Q: What are the two sequences?

A: The target is a cupin type-2 domain-containing protein from Xylariales: MDITIDENEPEDSVDRYAMDTYVSGEEQLFIPPHWHKNHAEYLTVLEGRMEVSLDGQKVIVEAGDPPVLVARRVVHSIKSFEGERLVFRERPDPAGLYKAL

The starting design is a 92-residue minibinder: QREYTVDEVFEDLDIEFAVTKDDVKHFTTATFEYFLSQILHFLDFKEDAETVRKYLKTLYKFFAKRVKDKELKKKALRLYRRFLRLVEERSR

Predicted structure:
Amino acid sequence: MDITIDENEPEDSVDRYAMDTYVSGEEQLFIPPHWHKNHAEYLTVLEGRMEVSLDGQKVIVEAGDPPVLVARRVVHSIKSFEGERLVFRERPDPAGLYKAL
Amino acid sequence: QREYTVDEVFEDLDIEFAVTKDDVKHFTTATFEYFLSQILHFLDFKEDAETVRKYLKTLYKFFAKRVKDKELKKKALRLYRRFLRLVEERSR
């Protein structure tokens, strides 16, 4: 997991903070169903693919797809695929320190 | 020096769980590491090492209580101890 800060972006810019998660594929990553009271987030796949569940609706997100918006208070979960590498990025909106900061 | 509750840890992450008993069956070491890593990064930006260690312990107890697979429990304990060592190294 790496946190990137683009110091050229204003502090309130969604583009300023990114958290990148690296999944080797040795085990499936399962981020269990949860929601966020105070922020939305954008999910982007940088390498590979993952399954995102949004309010029970499942979609496969692949590298090259547009970011997926998870609105505030929407229940979501994430699954990687066993045996497959995955790199995905999370950006909070409003920009800030909710997850690692 | 009091211990933190799970609710206090996840409130700071802005996370509210909606986990069922069936979901717990799918927890992996990667699941646990994902959340431990978010807490470890508090050292860089928000919290002192003592608070981070307490958050890691609270998270470990939360996962260990719910996980029933013995091998996953062993891996979770080793991972928790590794993160405690990382806190020590990063705070020097």

Q: Where does the binder sit?

A: It lies along the target's loop from E27 to H39, and also meets the N-terminus, nearby strands and the tail from L97 to L101. All structures and binding effects here are computed and would need confirming by experiment.

Q: What do the binder swaps D14M and T28L do?

A: Predicted binding is greatly reduced. Binder loop residue D14 hydrogen-bonds to the target's H36 through H39, and binder T28, in another loop, to the backbone of target Q28. Neither greasy replacement holds a steady contact, and the pose shifts. Lost polar anchoring is a likely cause, though either swap could be responsible.

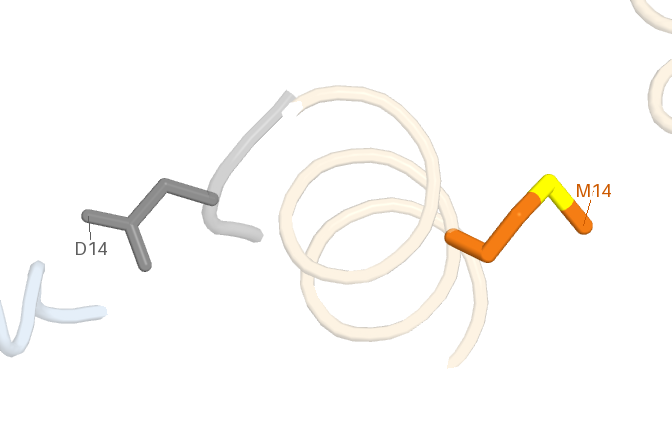
D14M, with the old binder laid onto the new pose, old side chain gray and new orange; target residues, blue in close-ups, are too distant to appear. The close-ups each come from a single predicted structure, whose polar contacts are dashed; the description keeps to bonds found in a majority of the models.

Q: What about F45H with K46R?

A: Predicted binding is about unchanged. Binder F45, in helix 3, rests against target I5, A100 and L101, whereas histidine meets L97. Arginine gives up binder K46's contact with target L101. This edge seems to tolerate some rearrangement.

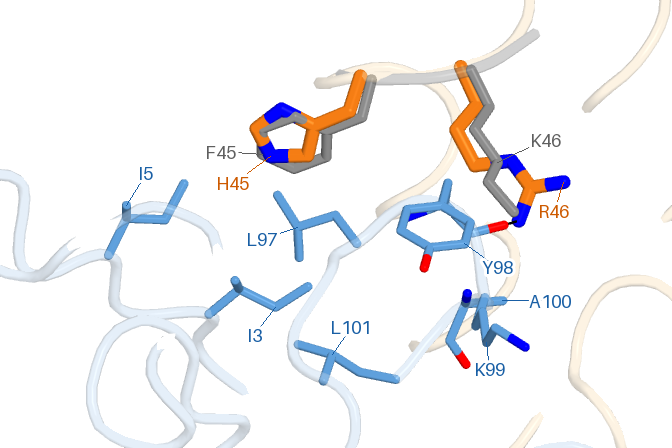
F45H and K46R near target I5, L97, A100 and L101.

Q: And F17L with T28H?

A: This mutant comes out behind in the prediction. The binder's loop residue F17 lies against target P32 and H34, which leucine only grazes. Histidine at binder position 28 loses threonine's hydrogen bond to target Q28 and its packing on E27. Either loss could matter.

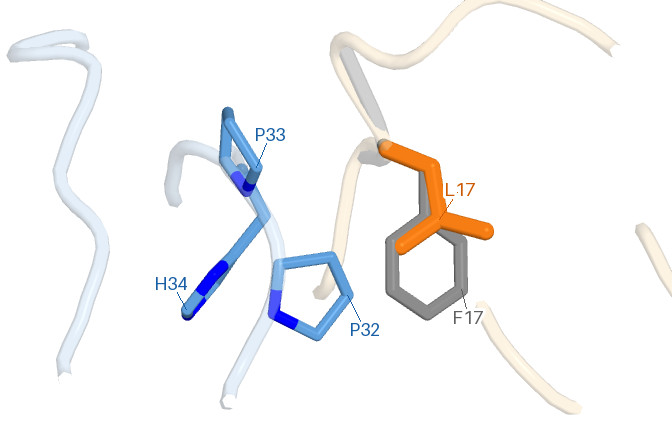
F17L beside target P32, P33 and H34.

Q: How do F17R and F45Y fare?

A: Predicted affinity decreases sharply. The arginine leaves target P32 and H34 for W35, and neighboring binder A18 loses its backbone hydrogen bond to target P33. The tyrosine bonds to the backbone of target Y98, but that apparently cannot offset the disturbed loop.

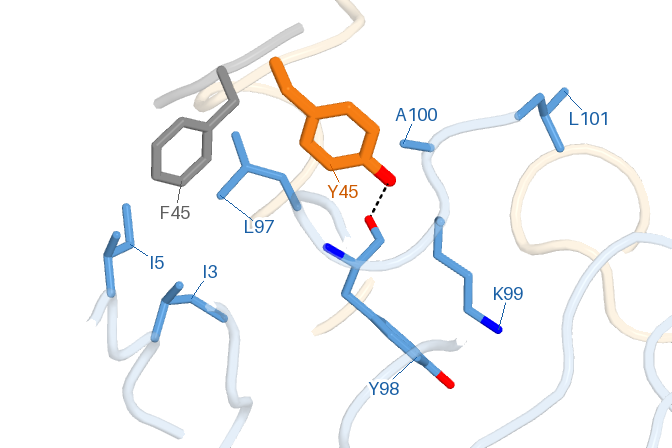
F45Y near target L97, Y98 and A100.

Q: What happens with T28V and F35Q?

A: They are expected to hurt badly, though the mutant cannot be placed reliably on the target, so its contacts are unknown. Valine removes binder T28's hydroxyl, and glutamine replaces a helix 3 ring that sits against target P32. Both are plausible culprits.

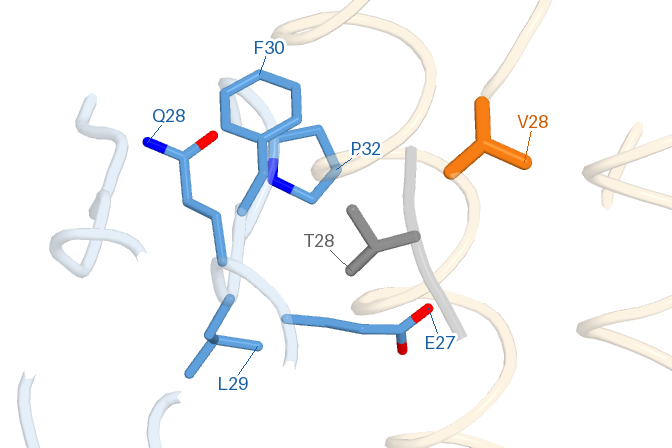
T28V laid onto the earlier design's pose, near target E27, Q28 and F30.

Q: What if F17L is paired with A30S?

A: The prediction stays about level. Leucine again makes only glancing contact, while serine, early in binder helix 3, adds a hydrogen bond to the backbone of target Q28. Either that compensates, or F17L costs little and T28H accounts for the earlier drop.

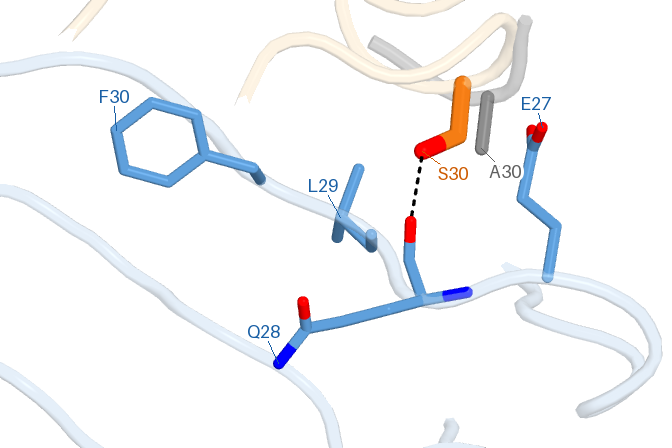
A30S beside target E27, Q28 and L29.

Q: How about D14H and T28N?

A: The pair is predicted to diminish binding. Asparagine preserves binder T28's contacts. Histidine keeps the backbone bond to target H36 but loses those to K37, N38 and H39. That points toward binder D14, whose compact carboxylate is well suited to accepting hydrogen bonds from a loop's backbone.

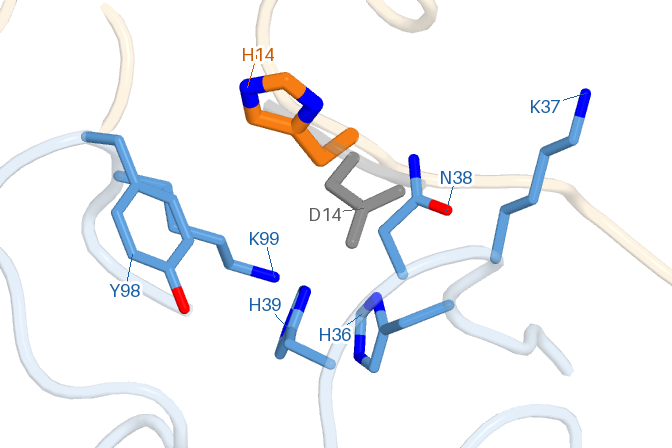
D14H near target H36 through H39, Y98 and K99.

Q: What do F27M and Y34L do?

A: Predicted binding is reduced. Binder loop residue F27 packs against target F30 and P32, which methionine scarcely reaches. In helix 3, leucine retains some of binder Y34's hydrophobic contacts but loses target M19 and the hydrogen bond to E90. Aromatic reach probably helps at one or both positions.

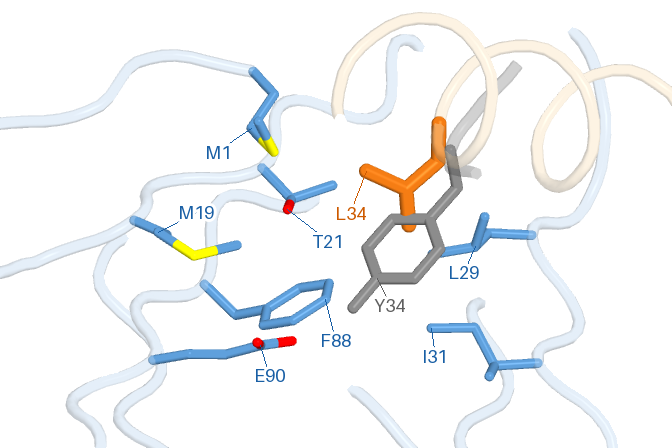
Y34L among target M1, M19, T21, I31 and E90.

Q: And E16V with H41L?

A: Predicted affinity is much the same. Binder loop position 16 bonds to target W35 through its backbone, which valine can do as well as glutamate. Leucine at binder position 41, in helix 3, keeps target I3 and trades M1 and A100 for M19, apparently an even exchange.

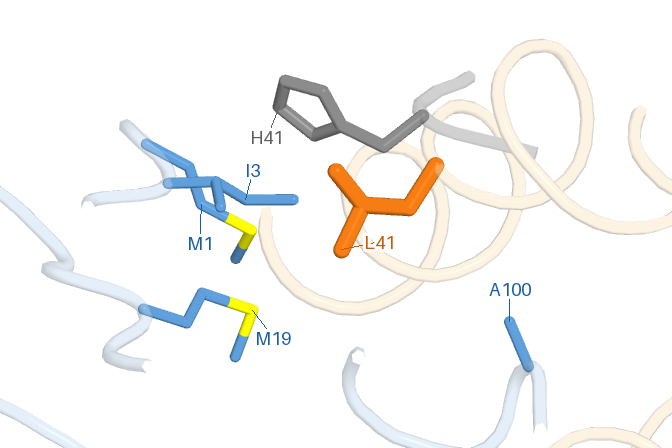
H41L near target M1, I3, M19 and A100.

Q: How does T31N with F45N fare?

A: It falls behind in the prediction. In binder helix 3, N31 still bonds to the backbone of target F30 but lacks threonine's packing against that residue. Binder N45 keeps only target L101. Thinner nonpolar contact may explain the result, and binder F27 also loses target P32.

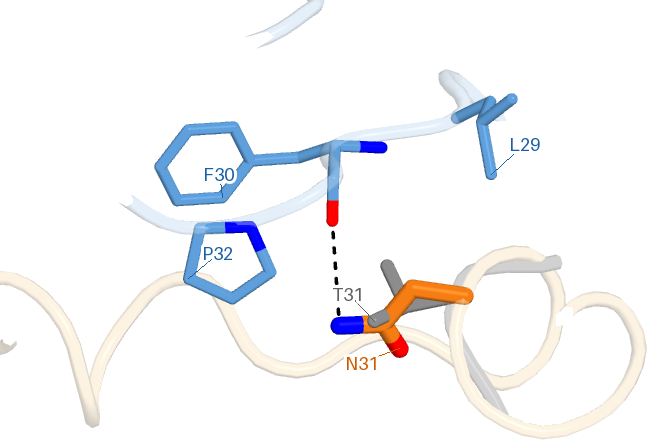
T31N beside target L29, F30 and P32.

Q: What about D23S and S37G?

A: Predicted binding holds steady, although the pose shifts. Binder position 23, in helix 2, exchanges target F30 and P33 for P32. Glycine in helix 3 gives up target M1, which binder E33 picks up. These small-residue contacts seem replaceable.

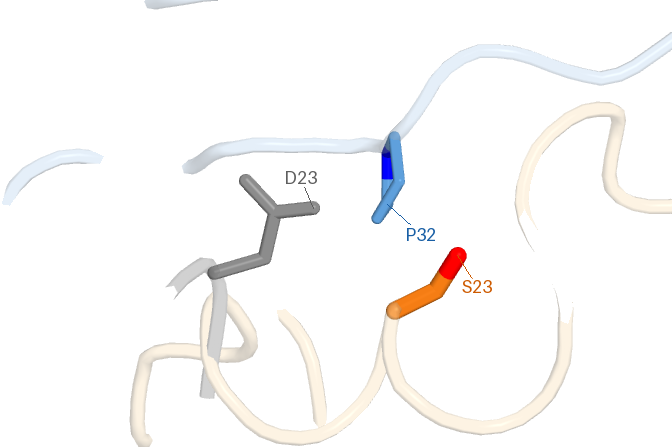
D23S near target P32, with the old binder laid onto the new pose.

Q: What happens with D12N and F17R?

A: They are expected to hurt. Binder position 12, in helix 1, only brushes the target's tail either way. Arginine again moves to target W35, and binder A18 again loses its bond to target P33. The repetition suggests that arginine at 17 unsettles this loop.

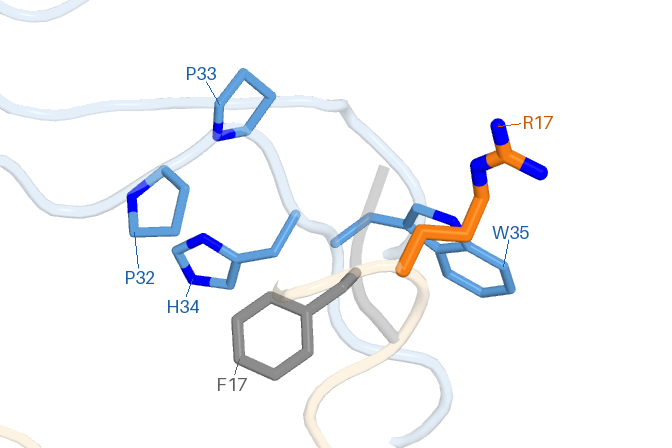
F17R near target P32, P33, H34 and W35.

Q: And A18P with V19L?

A: Predicted affinity decreases. Proline has no backbone NH to donate, which probably explains why this binder loop loses its hydrogen bond to target P33. Leucine also loses binder V19's contact with target P32, so the two effects cannot be separated.

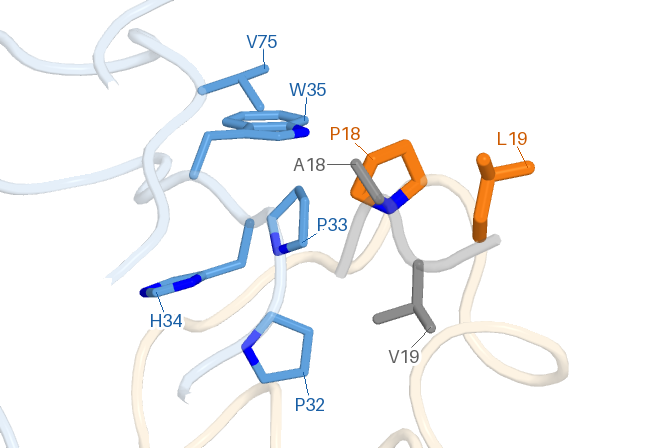
A18P and V19L near target P32, P33 and V75.

Q: What do L13R and F42M do?

A: They are predicted to boost binding, and this mutant becomes the best design so far. Binder L13, in helix 1, hardly meets the target, whereas arginine packs against target L101 and hydrogen-bonds to its backbone. In helix 3, methionine loosens binder F42's contact with target A100. Arginine's long, hydrogen-donating side chain is the likelier source of the gain, though it is not tested alone.

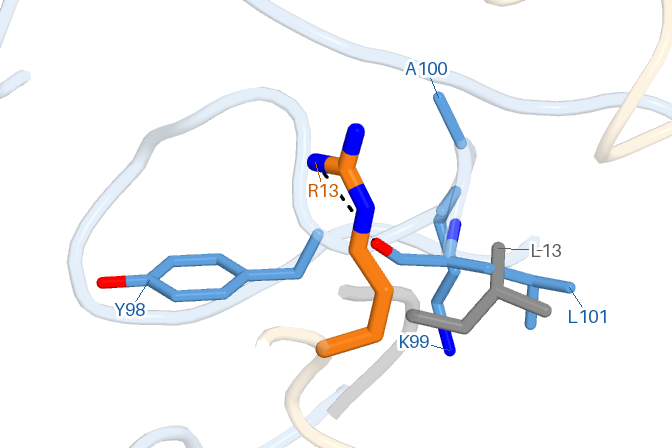
L13R beside target Y98, K99, A100 and L101.

Q: On that new background, what about I15F and I39N?

A: Predicted binding is essentially unchanged, so neither swap is kept. Phenylalanine at binder loop position 15 meets target H34 and H36 just as isoleucine does. Asparagine, in helix 3, drops binder I39's contact with target L101, with no evident net cost.

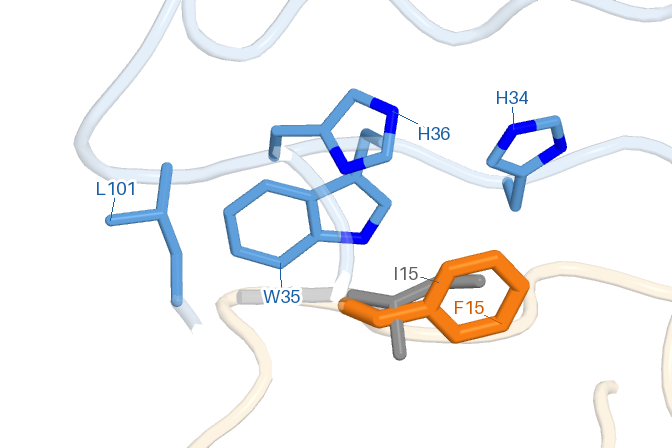
I15F near target H34, W35 and H36.

Q: How do D12A and E16N fare?

A: Predicted binding is improved, and both swaps join L13R and F42M in the best design so far. Alanine only skims target L101, and asparagine keeps the same contacts with target W35. Elsewhere, binder D14 regains a bond to target N38 that the previous best lacks, and binder M42 meets target L101. Removing negative charges around D14 may help its loop settle, but the swapped residues' own contacts do not explain the gain.

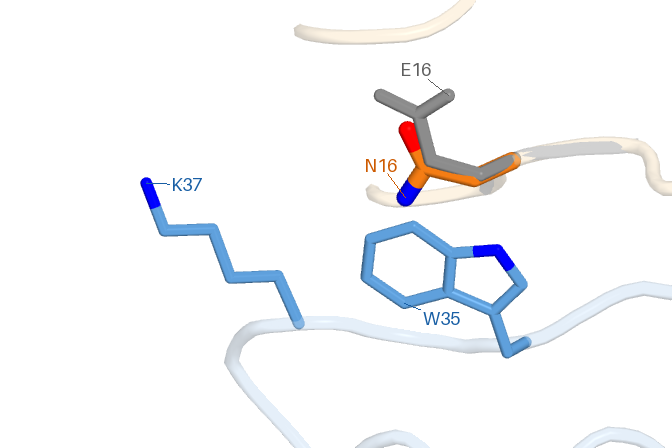
E16N beside target W35 and K37.

Q: What about Q38K with K46V?

A: This mutant comes out behind the best design so far in the prediction. Lysine, in binder helix 3, keeps target M1 and M19 but loses glutamine's contact with K99. Binder R13 lets go of target K99 too, perhaps because positive charges crowd together. Binder position 46 has no stable contact before or after.

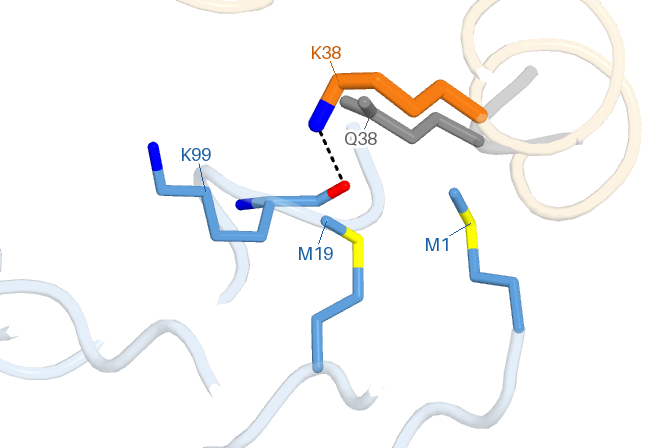
Q38K near target M1, M19 and K99.

Q: And Y55A with K75R?

A: They are predicted to diminish binding, even though arginine in binder helix 5 forms a salt bridge with target E27, which lysine only grazes here. Binder Y55, in helix 4, has just a faint contact with target L101 to lose. However, binder R13, D14 and I15 all shed contacts, so the tyrosine may support the binder's own fold.

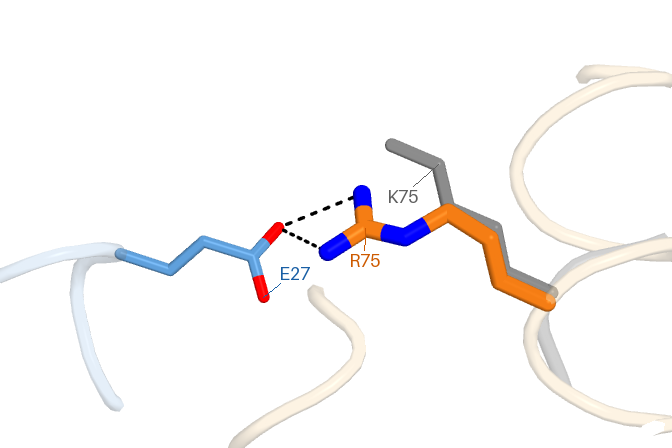
K75R beside target E27.

Q: Which design is best overall?

A: The one carrying D12A, L13R, E16N and F42M, which comes out far ahead of the start in predicted binding, with a confidently modelled interface: QREYTVDEVFEARDINFAVTKDDVKHFTTATFEYFLSQILHMLDFKEDAETVRKYLKTLYKFFAKRVKDKELKKKALRLYRRFLRLVEERSR

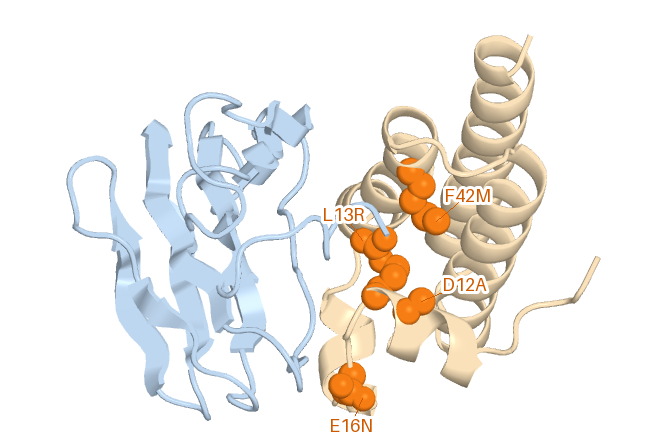
The final complex, target pale blue and binder pale orange, with side chains that differ from the start as orange spheres.

Q: What does this target want from a binder?

A: The predictions favor a loop that follows the target's P32 through H39. That means aspartate at binder position 14, a hydrophobic residue at 15 and 17, and backbone hydrogen bonds from 16 and 18. Arginine at 13 reaches the backbone of the target's tail, and the best design has neutral residues at 12 and 16.

They also favor keeping binder F27, T31 and F35 against target F30 and P32, T28 bonded to target Q28, and Y34 reaching across a hydrophobic patch to target E90. Binder positions 23, 37 and 41 look more forgiving.

Since the swaps come in pairs, individual assignments remain inferences. The changes to avoid appear to be replacing binder D14 or T28, putting arginine at 17, proline at 18 or lysine at 38, and trimming the aromatics at 27, 34, 35 and 55.